The starting design is a 71-residue minibinder that lays its β-strands against a Thoeris anti-defense Tad2 family protein from Klebsiella michiganensis.

Target: YVWCVTVGTKLPQDTTGNVNMNYEQAIESAKNGGKVKRVGWPEGEFIYYLDGVYVIQYAAGGDNTYITSDFDIQSEDWLDI

Starting design: SPPYKDKVIIRAVLEDGRVYEALLPKDYTDDDMKAALKDAGLDLDKYDIVDVVENETENGKWVNLPLKPKN

The two are predicted to dock like this:
């Protein structure tokens, strides 16, 4: 697996070697203390779990309760960061 | 192969956390974008686009649009 060998030389560490997840895997990762994003979201934007709710953090600052969409639920381009 | 390789994903993000997404061809116009977002339930004419954050990915080009309501 080439990505494992070259991780430290070229790409941002938070995206190198990551395997894309589906929505259910991403939500489980967030619930277990992880931070997850779709591949195209701006740097610094992600979802995490706090006190029984999923929260989306925005790159410019601020956050909201995460509101899911059909696009998010059907997507398989989720990443741990 | 990525499902959106030759497409543009428009992701409009409102201050209250609502997100509207549309899938458009790379040669889309501003009118195409407005129409697609309106079909998804967002009247872009009622908002100012605060920023344009473009990310080229293996799953296509993403155009993220944080929005602020017009006053």
């Amino acid at each position: 697996y080439v990505w494992c060998v070259t991780v430290g030389t070229k790409l941002p560490q938070d995206t190198t070697g990551n395997v894309n997840m589906n929505y259910e895997q991403a939500i489980e990762s967030a619930k277990n203390g992880g931070k997850v994003k779709r591949v195209g979201w701006p740097e610094g934007e992600f979802i995490y779990y706090l006190d029984g709710v999923y929260v989306i953090q925005y790159a410019a600052g601020g956050d909201n309760t995460y509101i899911t969409s059909d696009f998010d639920i059907q997507s398989e381009d989720w990443l741990d960061i | 192969s990525p499902p959106y390789k030759d497409k543009v994903i428009i992701r409009a993000v409102l201050e209250d956390g609502r997100v509207y997404e549309a899938l458009l061809p790379k040669d889309y116009t501003d009118d195409d974008m407005k129409a697609a977002l309106k079909d998804a339930g967002l009247d872009l004419d009622k908002y100012d686009i605060v920023d344009v954050v473009e990310n080229e990915t293996e799953n296509g080009k993403w155009v993220n649009l944080p929005l602020k309501p017009k006053n």

The binder's V53, N55, T57, W62 and N64 gather around the target segment from R38 to P42, which is mostly loop. Binder R11 pairs with target E45, while binder V13 and E21 rest on target Y58 and F71, respectively. All structures and binding outcomes here are computed predictions rather than measurements. Each trial modifies the parent sequence, the best design up to that point, and is judged against it.

## Trial 1: E21K

E21K brings a large predicted loss. The glutamate lies against target F71 and near the negative D72, so a positive charge looks attractive, yet with lysine the binder has no reliable placement.

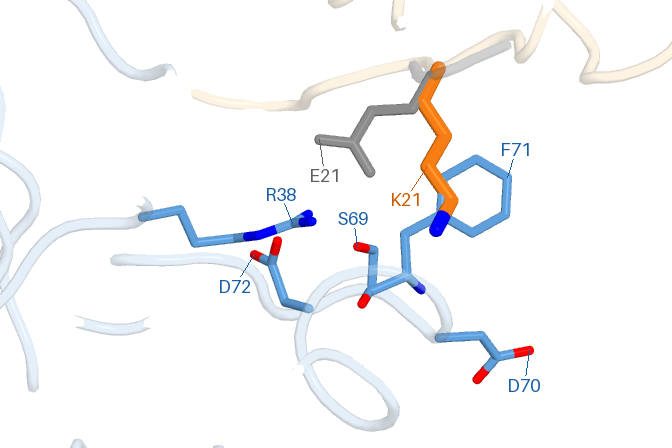
E21K overlaid on the parent pose, with the old side chain gray, the new one orange, and target residues including F71 and D72 blue. Each close-up shows one of several predicted models, with close polar atoms joined by dashes; the discussion ignores those that don't recur across predictions.

## Trial 2: E21R

With E21R, predicted affinity again falls sharply, and no convincing complex forms. Since both cations fail, the nearby positive target R38 may matter more than repulsion from D72.

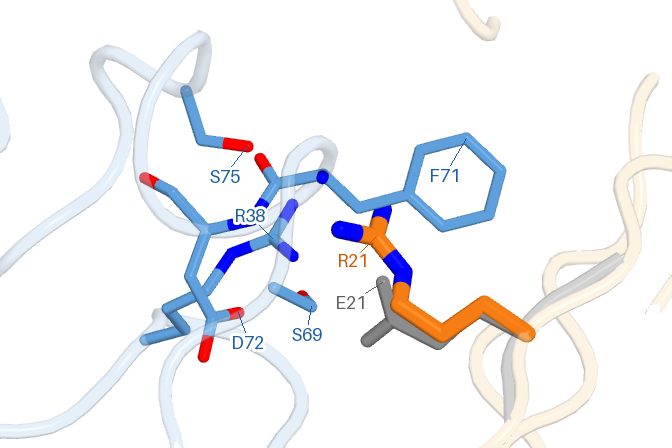
E21R overlaid on the parent pose beside target R38, F71 and D72.

## Trial 3: N64W

N64W is predicted to destabilize the complex severely. The binder's asparagine hydrogen-bonds to the backbone of target G40 and touches P42. Tryptophan leaves the pose uncertain, probably because its bulky ring cannot fit so close to the backbone.

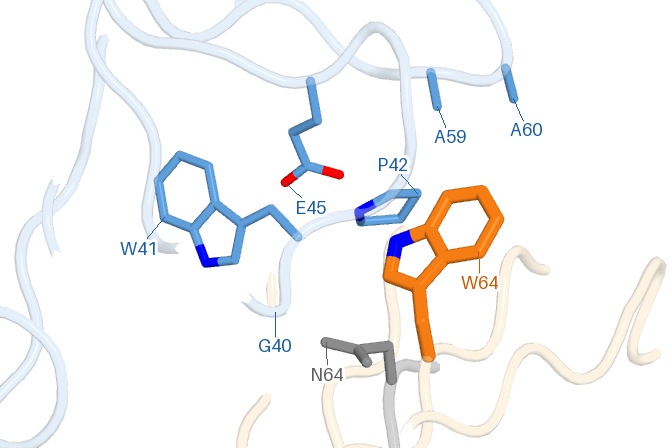
N64W near target G40, W41 and P42.

## Trial 4: R11K/D16V

Predicted affinity is far lower for R11K/D16V, which has no dependable pose. Binder R11 lies on target W41 and forms a salt bridge with E45, whereas binder D16 only grazes target N64 and I67. Lysine keeps the charge but lacks arginine's reach and flat guanidinium group, a plausible cause, although neither substitution is tested alone.

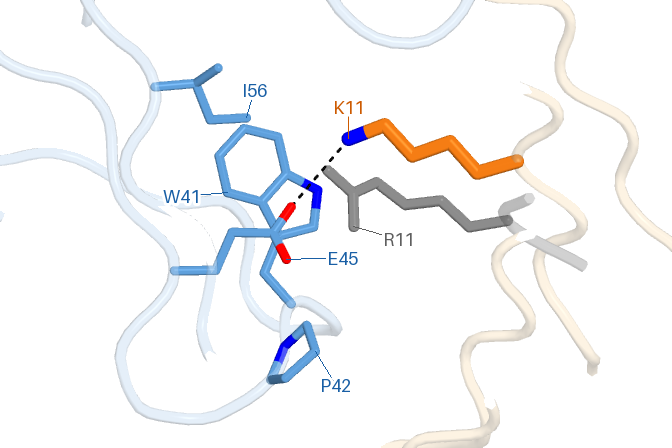
R11K near target W41 and E45.

## Trial 5: W62A

The modelled interface deteriorates greatly with W62A. The tryptophan spreads across target R38, V39, G40 and W41. A methyl group cannot cover that surface, which likely explains why the binder no longer settles in place.

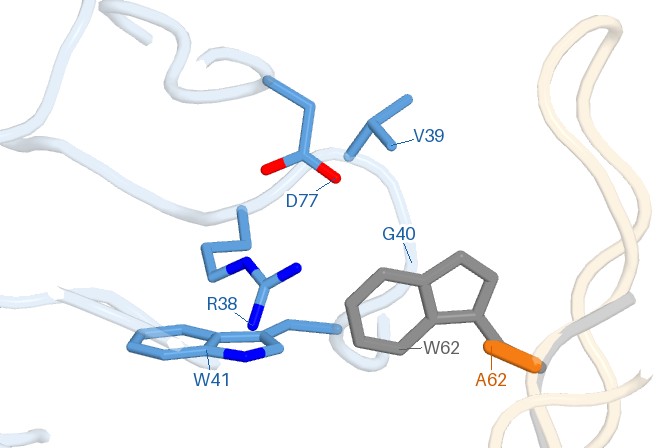
W62A overlaid on the parent pose beside target R38 through W41.

## Trial 6: W62S

W62S also produces a large predicted loss and no trustworthy pose. A hydroxyl evidently does not replace the ring's contacts, suggesting that this patch needs a broad side chain.

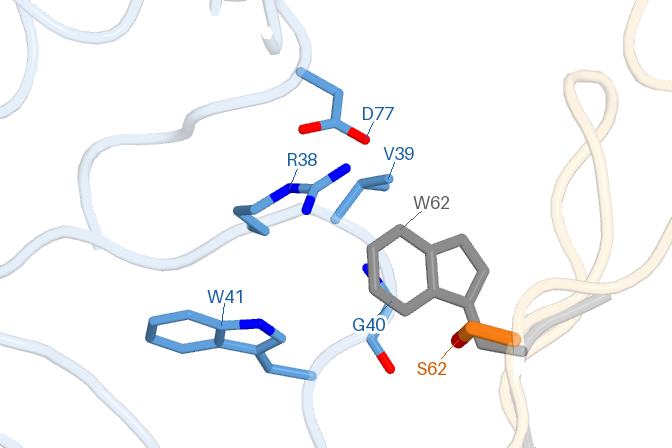
W62S overlaid on the parent pose beside target R38 through W41.

## Trial 7: P66Y

Predicted affinity rises sharply with P66Y. Proline has no consistent contact, but tyrosine rests against target E45 and hydrogen-bonds to it. The binder shifts, and its W62 loses contact with target W41. A ring tipped with a hydroxyl suits an exposed glutamate, and removing proline may also ease the strand's geometry. P66Y enters the parent sequence.

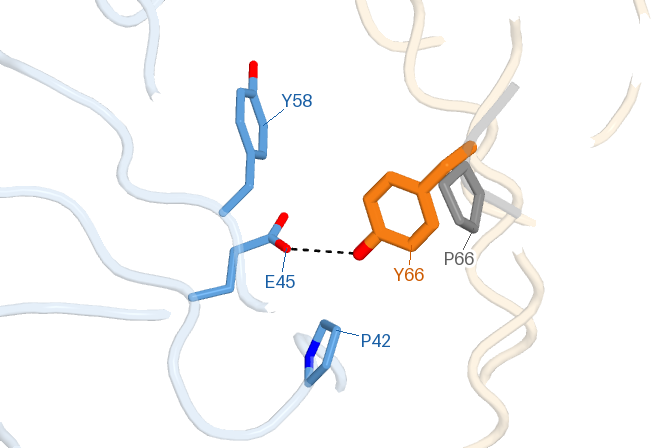
P66Y near target P42, E45 and Y58.

## Trial 8: G17S/T57I

G17S/T57I lowers predicted affinity. Binder G17 only brushes the target, and serine adds a hydrogen bond to the backbone of target T65; isoleucine retains threonine's contact with target V39. These contacts do not explain the loss, and neither substitution can be singled out.

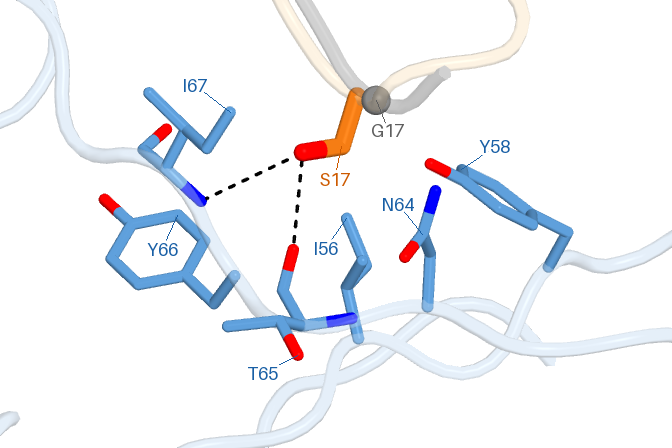
G17S near target Y58, N64, T65 and I67.

## Trial 9: D32E/N64T

A large predicted loss follows D32E/N64T. Binder position 32, in the helix, makes no lasting contact either way. Threonine at 64 still touches target P42 but loses the hydrogen bond to the G40 backbone. That missing bond is the likelier cause, though the pair does not prove it.

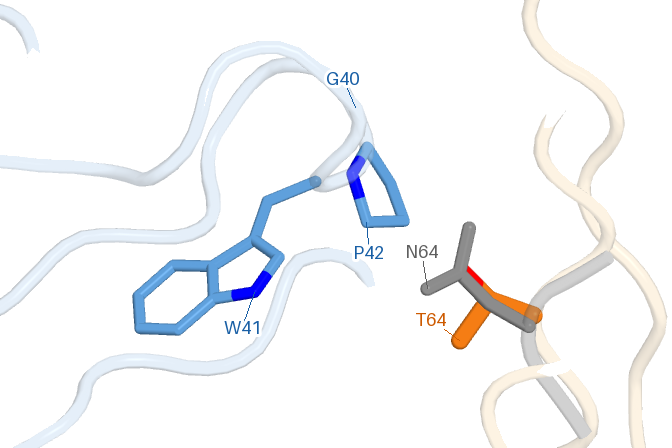
N64T near target G40, W41 and P42.

## Trial 10: V13K

V13K is predicted to destabilize the complex greatly. Valine offers a compact nonpolar surface to target Y58. With lysine the placement becomes unreliable, perhaps because burying a charge against the ring is costly.

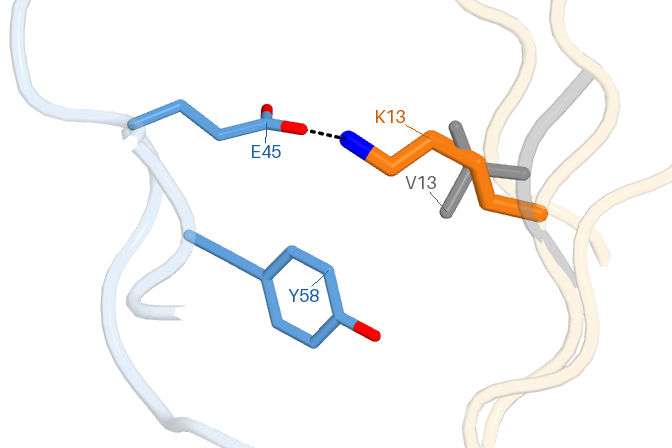
V13K near target E45 and Y58.

## Trial 11: G17L

Predicted affinity falls steeply with G17L, and no clear pose remains. The glycine, at the start of the second strand, skims target Y58, N64 and I67. Leucine may crowd them or strain the binder's adjoining turn.

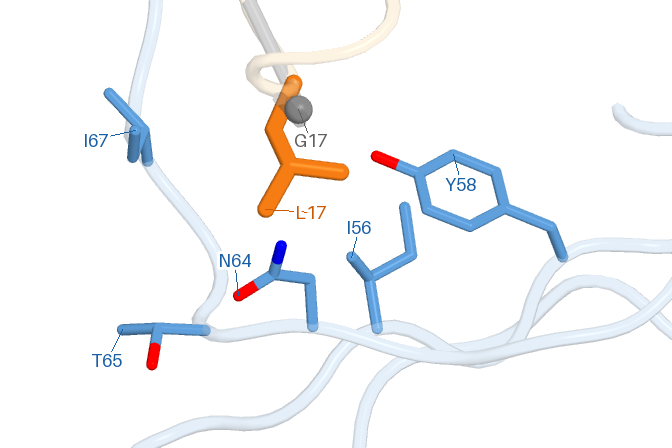
G17L near target Y58, N64 and I67.

## Trial 12: E21L/T57I

With E21L/T57I, the modelled interface deteriorates severely and the binder's position is unresolved. In the current parent sequence, E21 forms a salt bridge with target R38 besides touching F71, and binder T57 meets target V39. Leucine cannot keep that salt bridge, but T57I, present in an earlier losing pair, may share the blame.

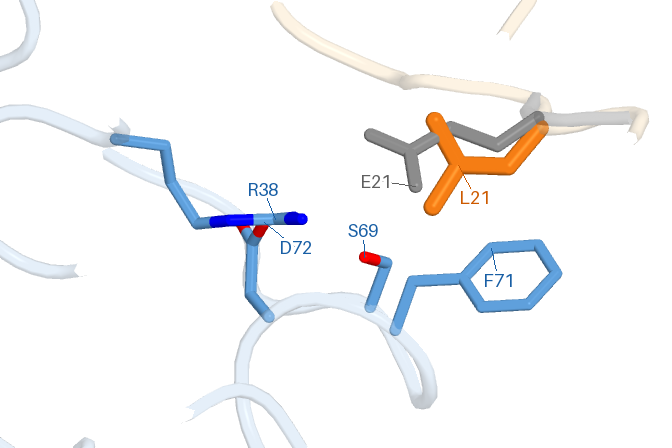
E21L overlaid on the parent pose beside target R38, F71 and D72.

## Trial 13: P69K

P69K leaves predicted affinity essentially unchanged. Neither residue engages the target from this position near the binder's C-terminus, and proline is retained.

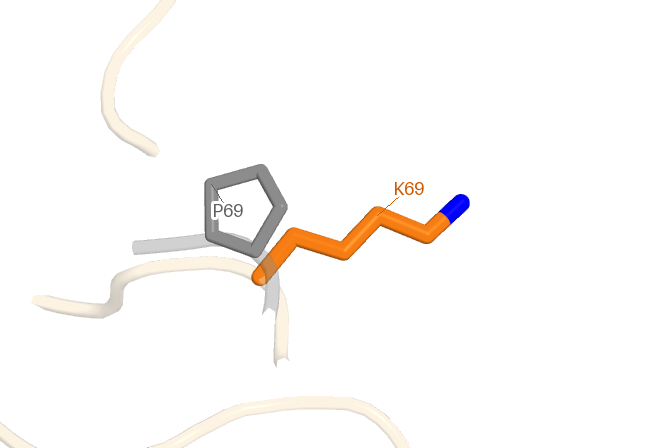
P69K, with no target residue close enough to draw.

## Trial 14: R11Y

R11Y gives a large predicted loss and no credible pose. Tyrosine could in principle lie on target W41 as arginine does, but it cannot form the salt bridge with E45. Together with trial 4, this suggests that both charge and shape matter.

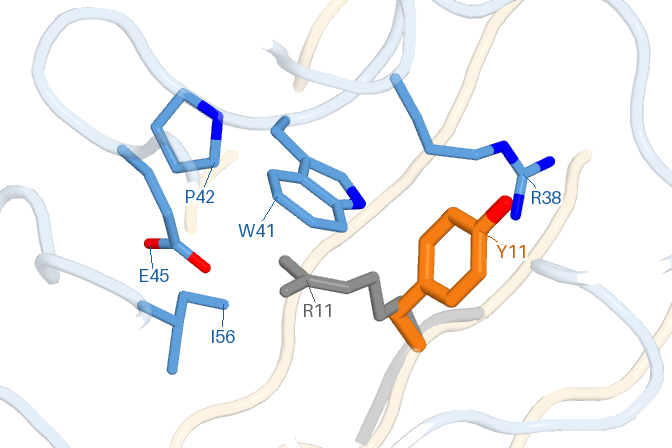
R11Y overlaid on the parent pose beside target W41 and E45.

## Trial 15: N59M/Y66I

Predicted affinity is much lower with N59M/Y66I. Methionine settles against target V39, which asparagine only grazes, while isoleucine gives up tyrosine's packing and hydrogen bond with target E45. Given trial 7, losing tyrosine probably dominates, although N59M is not tested separately.

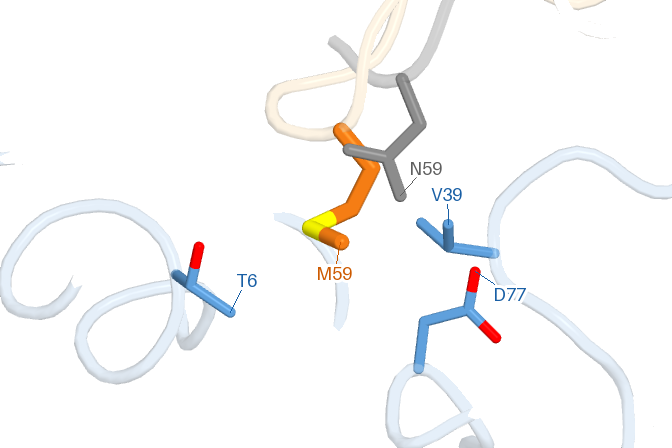
N59M near target T6, V39 and D77.

## Trial 16: Y20H

Y20H yields a predicted gain and joins the parent sequence. Neither side chain at this second-strand position touches the target consistently, so direct contacts do not account for the result.

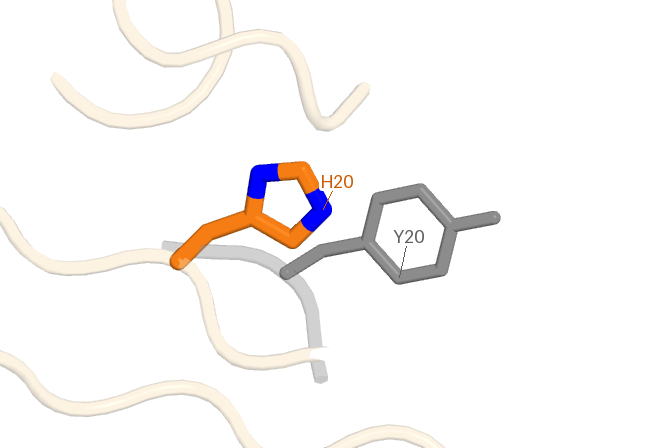
Y20H, with no target residue within drawing range.

## Trial 17: T57S

T57S is predicted to destabilize the complex strongly. Removing one methyl group ends this loop residue's contact with target V39. Binder N59 now leans on V39 and loses the hydrogen bond it makes to target D77 in the parent sequence. Threonine may therefore both pack and position the loop.

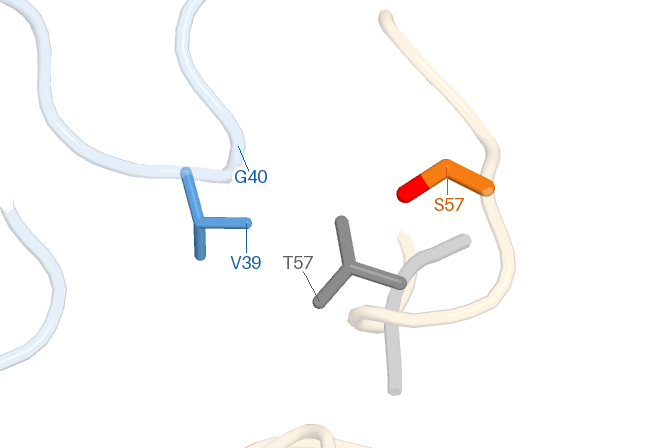
T57S near target V39 and G40.

## Trial 18: K38A/K61I

The modelled interface improves with K38A/K61I. Neither position, one in the helix and one in the fourth strand, holds a target contact before or after. Elsewhere, binder E21 trades its salt bridge with target R38 for a hydrogen bond to target S69. The effect appears indirect and cannot be assigned to either substitution; both are carried forward.

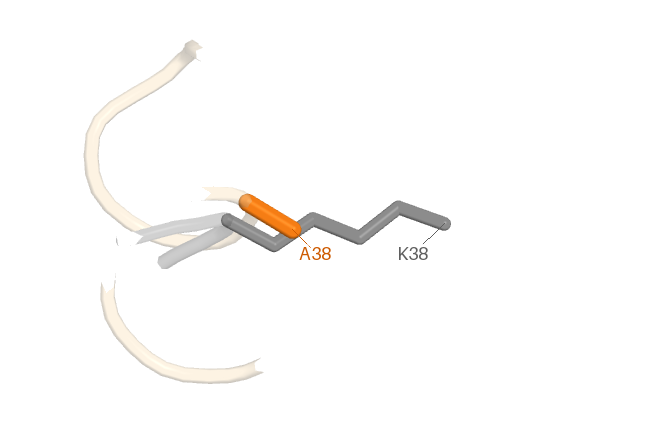
K38A, with no target residue near enough to show.

## Trial 19: D51Q

Predicted affinity holds about level with D51Q. The third-strand aspartate has no regular partner, and glutamine only just reaches target A60. The parent sequence keeps D51.

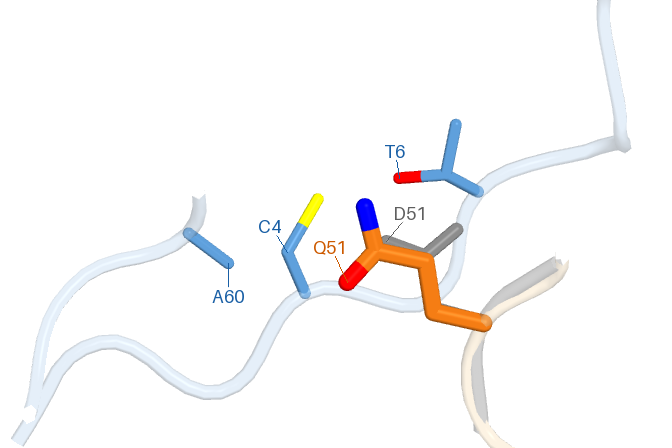
D51Q near target C4, T6 and A60, with the old binder overlaid on the new pose.

## The resulting design

The best design overall carries Y20H/K38A/K61I/P66Y: SPPYKDKVIIRAVLEDGRVHEALLPKDYTDDDMKAALADAGLDLDKYDIVDVVENETENGIWVNLYLKPKN

Its predicted affinity is far higher than that of the starting design, and its interface is modelled with confidence.

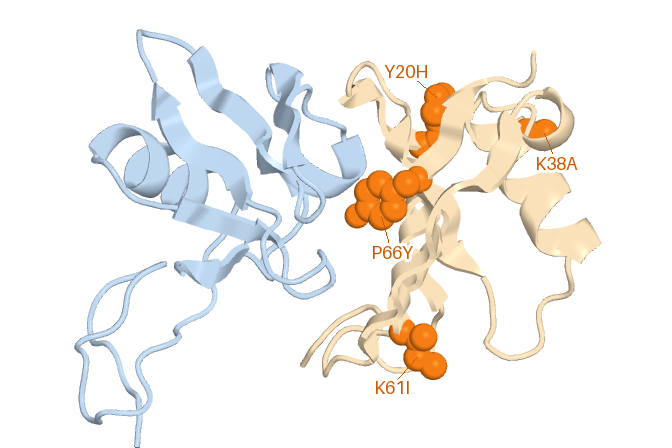
The final complex, with the target pale blue, the binder pale orange, and the Y20H/K38A/K61I/P66Y side chains as orange spheres.

The predictions favor a binder that covers target R38 through P42 with both packing and backbone hydrogen bonds. On the binder, W62 supplies a broad ring, again reaching target W41 in the final model, while T57 and V53 offer small branched side chains to target V39 and P42. The amides of binder N55 and N64 bond to the loop's backbone. Target E45 is best served by two partners, arginine at binder position 11 and tyrosine at 66, which also lie against target W41 and P42, respectively.

Around this center, the models favor a compact nonpolar residue at binder position 13 for target Y58, and glutamate at 21, which bonds to target S69 and joins binder Y4, I9 and L23 around target F71. They disfavor positive charge at binder positions 13 and 21, bulk at 17 and 64, smaller side chains at 57 and 62, and replacement of R11. Positions without direct contact are also worth varying, since some substitutions there raise predicted affinity.